# Fitting a helical minibinder to an acetyltransferase

A site that mixes charged side chains with exposed aromatic rings poses a chemical problem: covering nonpolar surface pays, but polar groups stripped of water need new partners. The target here was [ribosomal protein bS18]-alanine N-acetyltransferase from Gemmatimonadota, and the binder had 65 residues. All structures and outcomes were computed, not measured.

Target sequence: MDARSRIRSAALADAAALVAIERRCFSDPWSEPSFREALGSEWTFGLVAETGRGLAGYLIGREAAGSGEVLNLAVAPEFRRRGIGGALLEAGLVAFRRRHATEVVLEVRESNRSAQALYVARGFQPVGQRASYYRNPKEDALVLRLPLRQPA

Starting binder: QQLTRSENRRASKEMFDFFSKVHKRLKKQGSKSVEKVEEKFRKLYRKFQINGDMPVSQFKELLLQ

Predicted structure:
């Protein structure tokens, strides 16, 4: 992880900065109201990677009844390949464990080999594929799953 | 370059809202069915996440069985 970044809980005040990063990372970005709705939800948590020059990335997770999912994970282009995506994911997994998630599921573009490698390195394994899940461009998603603990 | 973004948001939100309502009611009643509903939610939601072919109405029906 870049020594210049720190991971902290996202706040509602971060929403505009998150949208700015989102628009640079996704062809169909979440809106600012969508980020505020997610950050206000009982089931949802957010993490940001903060630097002296602003936010470098974020993770939005959701958990209920042991089912965890990563809803959104992005790193601004100029901060990539510095371990920030991995650090956000690792902090997210800690948060999922604290919420007693027994698994974490996420989707990723079939073509995004670097994200897939990051997830596989953390023990995520393919469990499915969603045809034409993404758009702009249209593309299949891989569905990846990481078990966290066995139910009692 | 993007890492992950879920595209199930509207359907999944409806499923979570419904589950939350049912779960909250059962807890206030002290129902022994709380754990059973939680287990059903986990199984049904995983199916939805992997396959994506479960309508919200079907999810609601199955959760209450």

Changed residues belong to the binder, and their contact partners to the target.

## Trial 1: Leu3Ile + Ser6Leu + Glu38Lys + Gln49Arg

Leu3, in the N-terminal loop, touched target Leu73 and Ala115. Ser6, in helix 1, met Leu71; in helix 2, Glu38 met Ala65 and Gln49 met Val105 and Arg130. The variant was far inferior by the score. Ile3 gained neighbours and Arg49 formed salt bridges to Glu69 and Glu107, so the contacts left the decline unexplained.

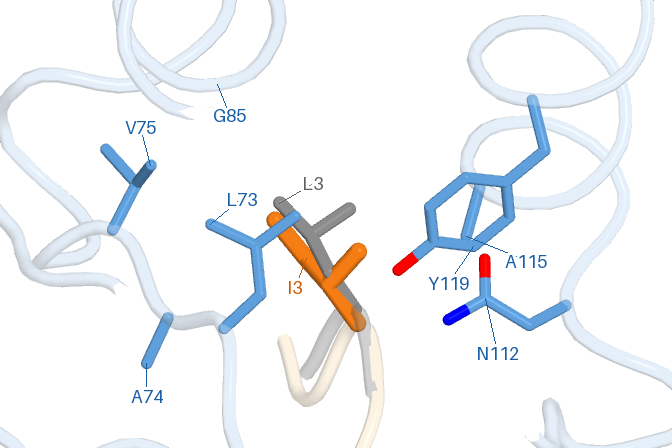
Leu3Ile near target Leu73 and Ala115, with the old side chain gray, the new one orange and target residues blue. Here and below, any dashes link polar atoms that lie close in one sampled model; the description keeps to bonds found in a majority of the models.

## Trial 2: Ser12Tyr

Ser12, in helix 1, hydrogen-bonded to target Arg62. Predicted binding was greatly reduced. Tyrosine lay against Arg62 and Glu69 and bonded to Arg130, while binder Tyr45 lost its packing against Glu69. The ring probably crowded this polar patch.

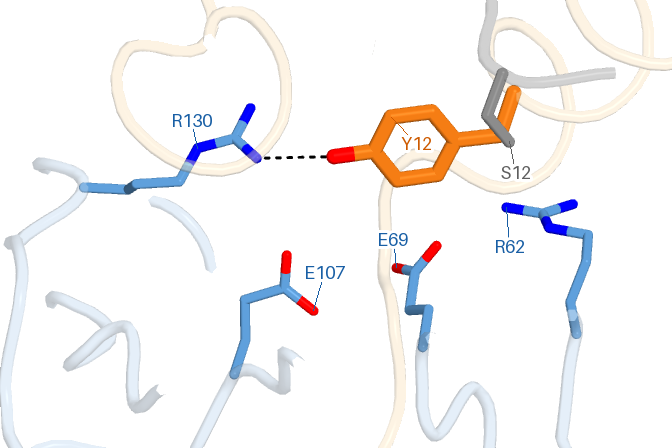
Ser12Tyr near target Arg62, Glu69 and Arg130.

## Trial 3: Arg9Met + Arg42Tyr + Phe48Ile + Asn51Asp

Arg9 contacted target Trp30 and Ser34, Arg42 bonded to Ala65's backbone, and Phe48 and Asn51 grazed Arg130. The result was much less likely to bind, by the model. No reliable complex emerged, leaving the cause unknown.

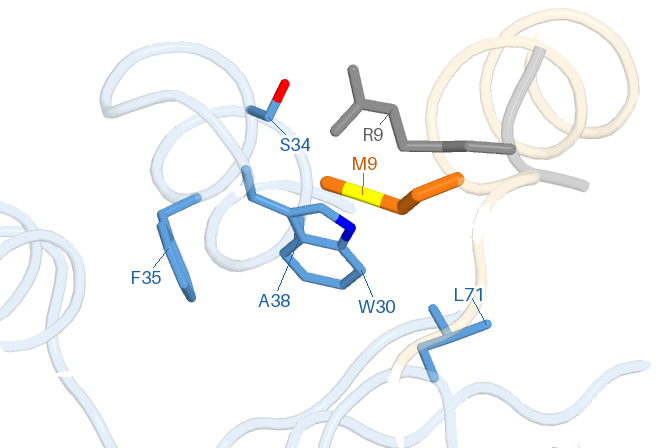
Arg9Met near target Trp30 and Ser34.

## Trial 4: Arg5Lys

Arg5, early in helix 1, formed a salt bridge with target Glu22 and touched Phe26, Trp30 and Asn72. Predicted binding was essentially unchanged, and arginine stayed. Lysine lost the bridge but retained Trp30 and bonds to Asp28 and Tyr134, suggesting the bridge was dispensable.

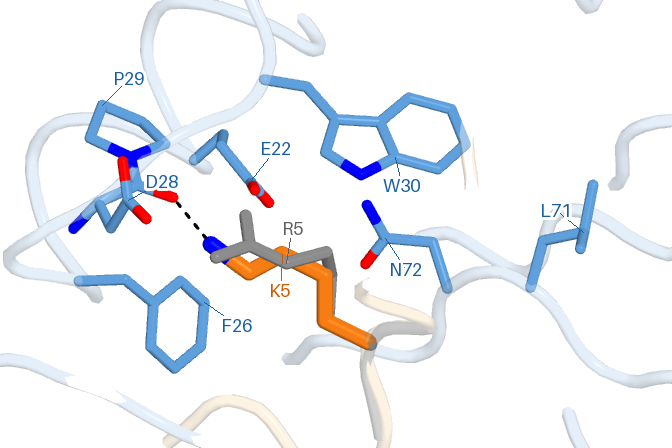
Arg5Lys near target Glu22, Asp28 and Trp30.

## Trial 5: Leu3Ile + Ser12Arg + Arg42Leu + Tyr45Thr

Leu3 paired backbones with target Leu73, Ser12 bonded to Arg62, Arg42 to Ala65, and Tyr45 to Arg62 and Glu69. This set was expected to hurt badly. Those bonds vanished, and Arg12's salt bridges to Glu69 and Glu107 brought it near the like-charged Arg130, probably a poor exchange.

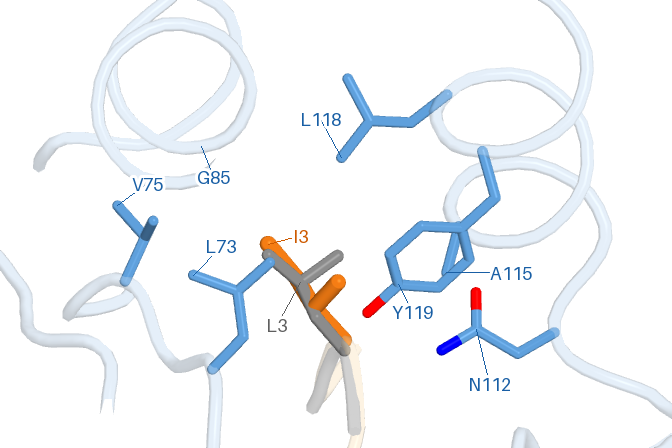
Leu3Ile near target Leu73 and Tyr119.

## Trial 6: Leu3Ala + Arg9Gln + Lys24Arg + Ile50Met

Leu3 rested against target Leu73, Arg9 bonded to Ser34, Lys24 brushed Glu42, and Ile50 touched Val127. The variant was predicted to bind more weakly. Arg24 gained a salt bridge with Glu42, perhaps outweighed by Ala3's slight contact and the lost Ser34 bond.

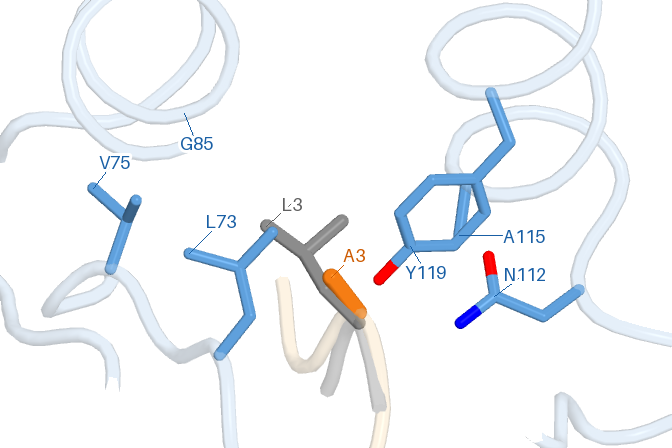
Leu3Ala near target Leu73 and Ala115.

## Trial 7: Ser6Pro

Ser6 shared a backbone hydrogen bond with target Leu71. Proline was inferior by the score. That bond disappeared, as did binder Leu3's with Leu73. Rigid and lacking an amide hydrogen, proline probably disrupted the backbone pairing.

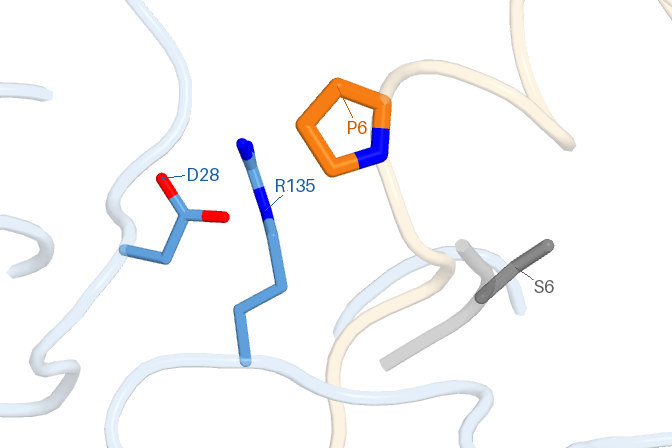
Ser6Pro near target Asp28 and Arg135, with the old binder laid onto the new pose.

## Trial 8: Gln2Ile + Glu7His + Phe41Leu + Arg42Lys

Gln2 touched target Phe26, Glu7 lay against Tyr133 and Tyr134, Phe41 met Ala64, and Arg42 bonded to Ala65. Predicted binding was sharply reduced. The binder's placement was too uncertain to reveal why.

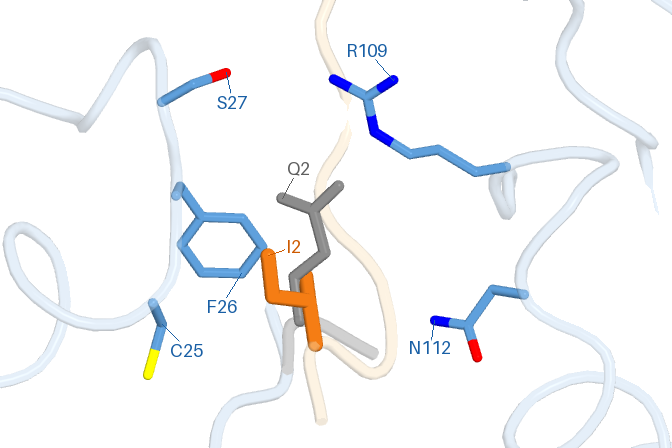
Gln2Ile near target Phe26 and Asn112.

## Trial 9: Asn8Phe

Asn8, in helix 1, hydrogen-bonded to target Arg130 and Tyr133. The variant was predicted to bind more tightly and became the best design so far. Phe8 lay against both residues, plausibly because an aromatic face suits guanidinium groups and other rings. The pose shifted: binder Leu3 lost its backbone bond to Leu73, while Arg5 paired backbones with Tyr133 and formed a salt bridge with Asp28.

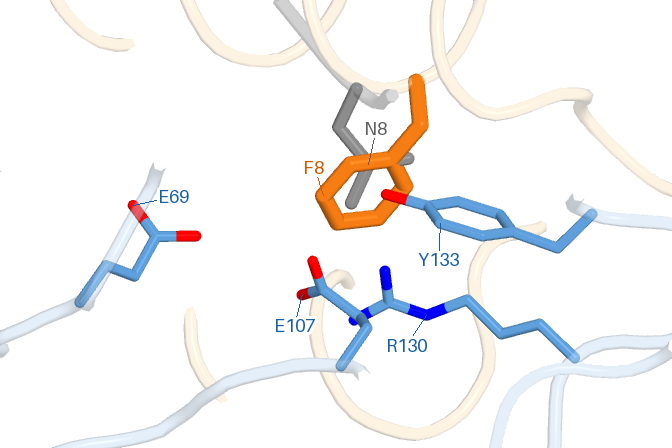
Asn8Phe near target Arg130 and Tyr133.

## Trial 10: Arg9Ala + His23Lys + Arg42Ile + Tyr45Phe

In the Phe8 design, Arg9 bonded to target Leu71 and Asn72, Arg42 to Ala65, and Tyr45 to Arg62 and Glu69; His23 skimmed Trp43. The combination was far inferior by the score. Phe45 still touched Glu69, but the replacement side chains could not make those hydrogen bonds, a likely cost.

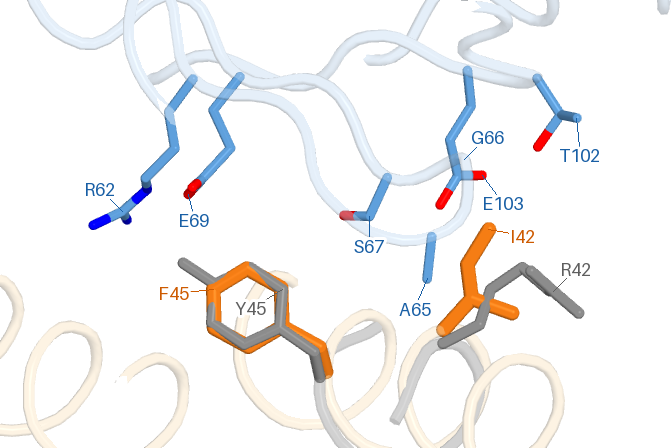
Tyr45Phe + Arg42Ile near target Arg62, Ala65 and Glu69.

## Trial 11: Ser12Asp + Phe16Ala + Phe41His + Arg46His

Ser12 bonded to target Arg62, Phe16 covered Trp43, Arg62 and Ala64, Phe41 touched Ala64, and Arg46 paired with Glu103. Binding was much less likely, by the model. No dependable arrangement was found; losing both phenylalanines' nonpolar surface may have contributed.

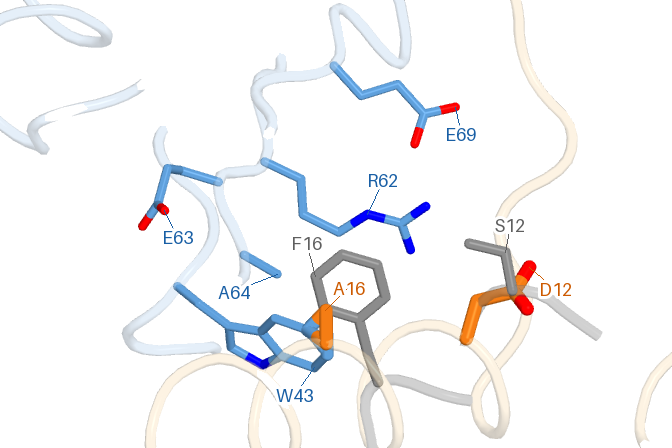
Phe16Ala + Ser12Asp near target Trp43 and Arg62.

## Trial 12: Arg42Glu + Tyr45Trp + Gln49Ile + Ile50Leu

Along helix 2, Arg42 bonded to target Ala65, Tyr45 to Arg62 and Glu69, and Gln49 to Glu69; Ile50 grazed Val127. These changes were expected to hurt greatly. Those bonds were lost, and Leu50's closer contact with Val127 apparently could not compensate.

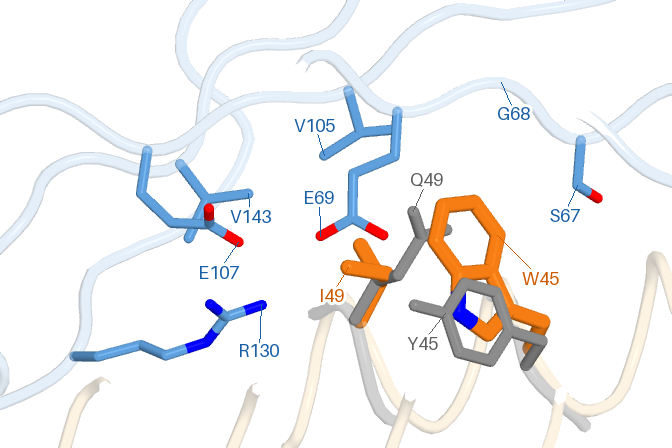
Gln49Ile + Tyr45Trp near target Glu69 and Val105.

## Trial 13: Leu3Val + Phe16Lys + Phe19Val + Gln49Leu

Leu3 brushed target Tyr133, Phe16 and Phe19 shared Trp43 and Ala64, and Gln49 bonded to Glu69. The variant was predicted to bind far more weakly. The pose moved, Val19 lacked lasting contact, and Leu49 lost the Glu69 bond. Lys16 sat beside Arg62, probably adding repulsion.

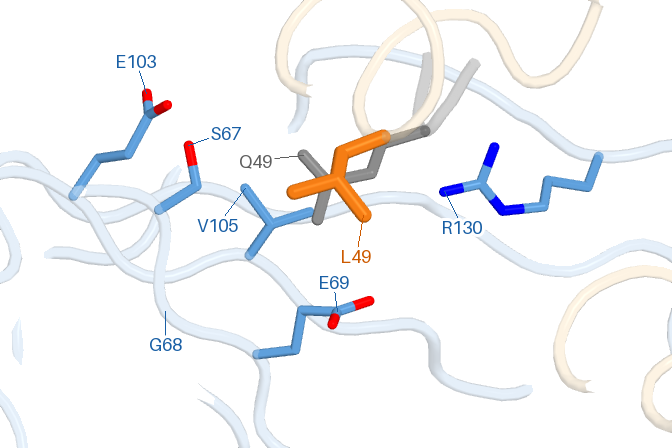
Gln49Leu near target Glu69 and Val105.

## Trial 14: Arg5Lys + Ser6Asn + Phe8Tyr + Glu38Val

Arg5 paired with target Asp28, Ser6 had no stable partner, Phe8 met Arg130 and Tyr133, and Glu38 touched Ala65. Predicted binding was reduced. Tyr8 added a bond to Arg130, but the Asp28 bridge disappeared and binder Phe19 left Trp43. No single cause was evident.

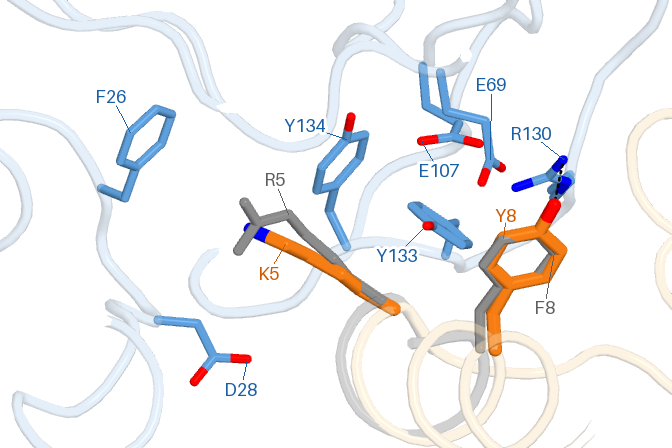
Arg5Lys + Phe8Tyr near target Asp28, Arg130 and Tyr133.

## Trial 15: Leu3Tyr + Arg5Lys + Ser6Lys + Arg46Leu

Leu3 and Ser6 made little or no contact, Arg5 paired with target Asp28, and Arg46 paired with Glu103 close to Arg145. The variant was superior by the score and became the best design so far. Lys5 lost the Asp28 bridge but kept its backbone bond to Tyr133. Leu46 touched Glu103 without placing charge beside Arg145, and binder Gln2 gained bonds to the Gln129 and Ala131 backbones. Reduced repulsion and these bonds may have helped, though no change was isolated.

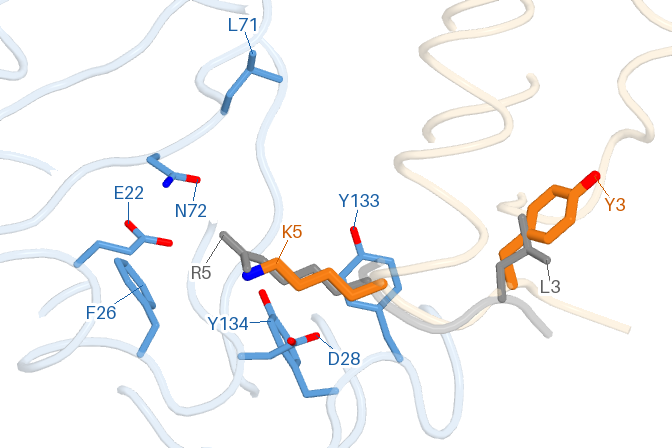
Arg5Lys + Leu3Tyr near target Asp28, Tyr133 and Tyr134.

## Trial 16: Lys6Asn + Phe16Tyr + Leu46Arg + Gln49Asn

Lys6 lacked a steady partner, Phe16 covered target Trp43, Leu46 touched Glu103, and Gln49 bonded to Glu69. This design was less likely to bind, by the model. Tyr16 and Asn49 preserved their contacts, and Asn6 bonded to Asp28. However, Arg46 again approached Arg145 and binder Gln2 lost its bonds, both plausible costs.

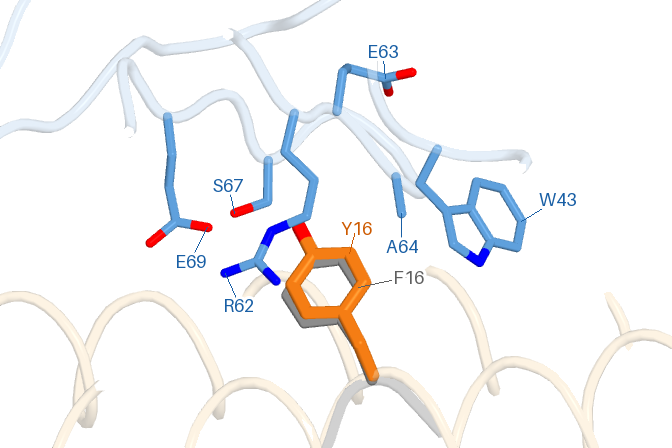
Phe16Tyr near target Trp43, Arg62 and Ala64.

## Trial 17: Phe8Tyr

Phe8 lay against target Arg130 and Tyr133. Predicted binding was about the same, so phenylalanine stayed. Tyrosine kept both contacts and added bonds to Glu69 and Arg130, which perhaps only repaid the cost of stripping water from its hydroxyl.

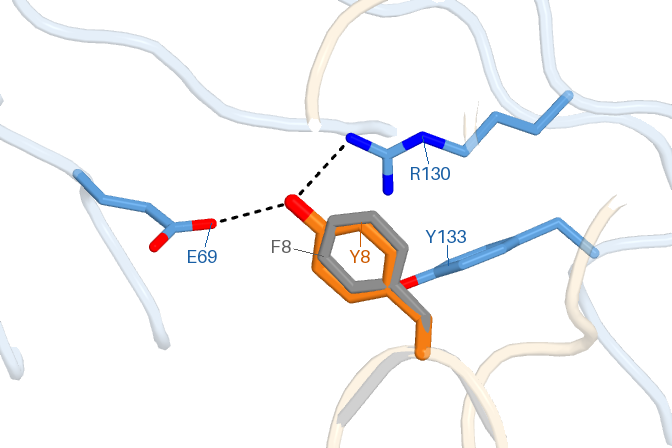
Phe8Tyr near target Glu69, Arg130 and Tyr133.

## Trial 18: Phe16Leu + Phe19Met + Phe41Leu + Leu46Ala

Phe16 and Phe19 met target Trp43, Phe41 touched Ala64, and Leu46 touched Glu103. The variant was predicted to bind much more weakly. Leu16 kept its partners, but the other replacements made little or no contact, and binder Gln2 lost its bonds. The smaller side chains probably covered too little surface.

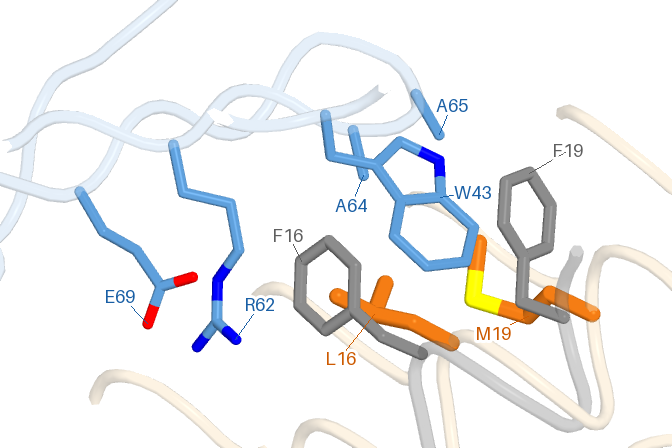
Phe16Leu + Phe19Met near target Trp43, Ala64 and Ala65.

## What the target asks of a binder

The best design overall came from trial 15 and carried Leu3Tyr + Arg5Lys + Ser6Lys + Asn8Phe + Arg46Leu. It was far superior to the start by the score, with a confidently predicted interface.

Final binder: QQYTKKEFRRASKEMFDFFSKVHKRLKKQGSKSVEKVEEKFRKLYLKFQINGDMPVSQFKELLLQ

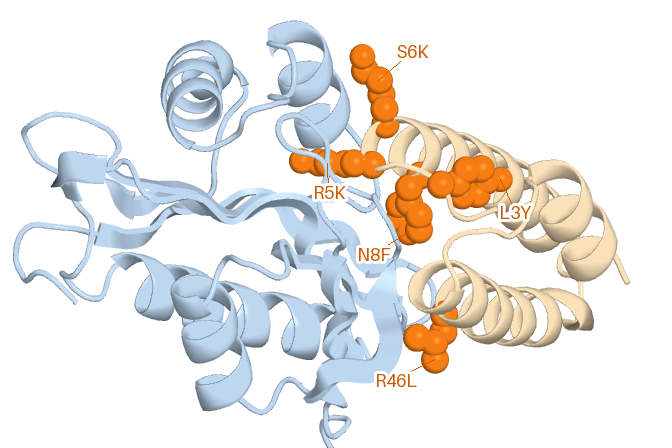
The final complex, with the target pale blue, the binder pale orange and side chains differing from the start as orange spheres.

The predictions favored an aromatic ring at binder position 8, against target Arg130 and Tyr133, and a small polar side chain at 12, facing Arg62. Other preferences rested on grouped changes and were less certain. They included phenylalanines at 16, 19 and 41 over target Trp43, Ala64 and Ala65, and leucine at 46, near Arg145. Hydrogen bonds ran from binder Arg9 to target Leu71, Arg42 to Ala65, Tyr45 to Arg62 and Glu69, and Gln49 to Glu69. Binder Gln2 and Lys5 held the target backbone between Gln129 and Tyr133.

The predictions disfavored bulk at position 12, proline at 6 in the starting pose, and combinations that stripped away the aromatic cover or the bonds around target Glu69. Extra salt bridges were no guarantee of better predicted binding, particularly with a target arginine nearby.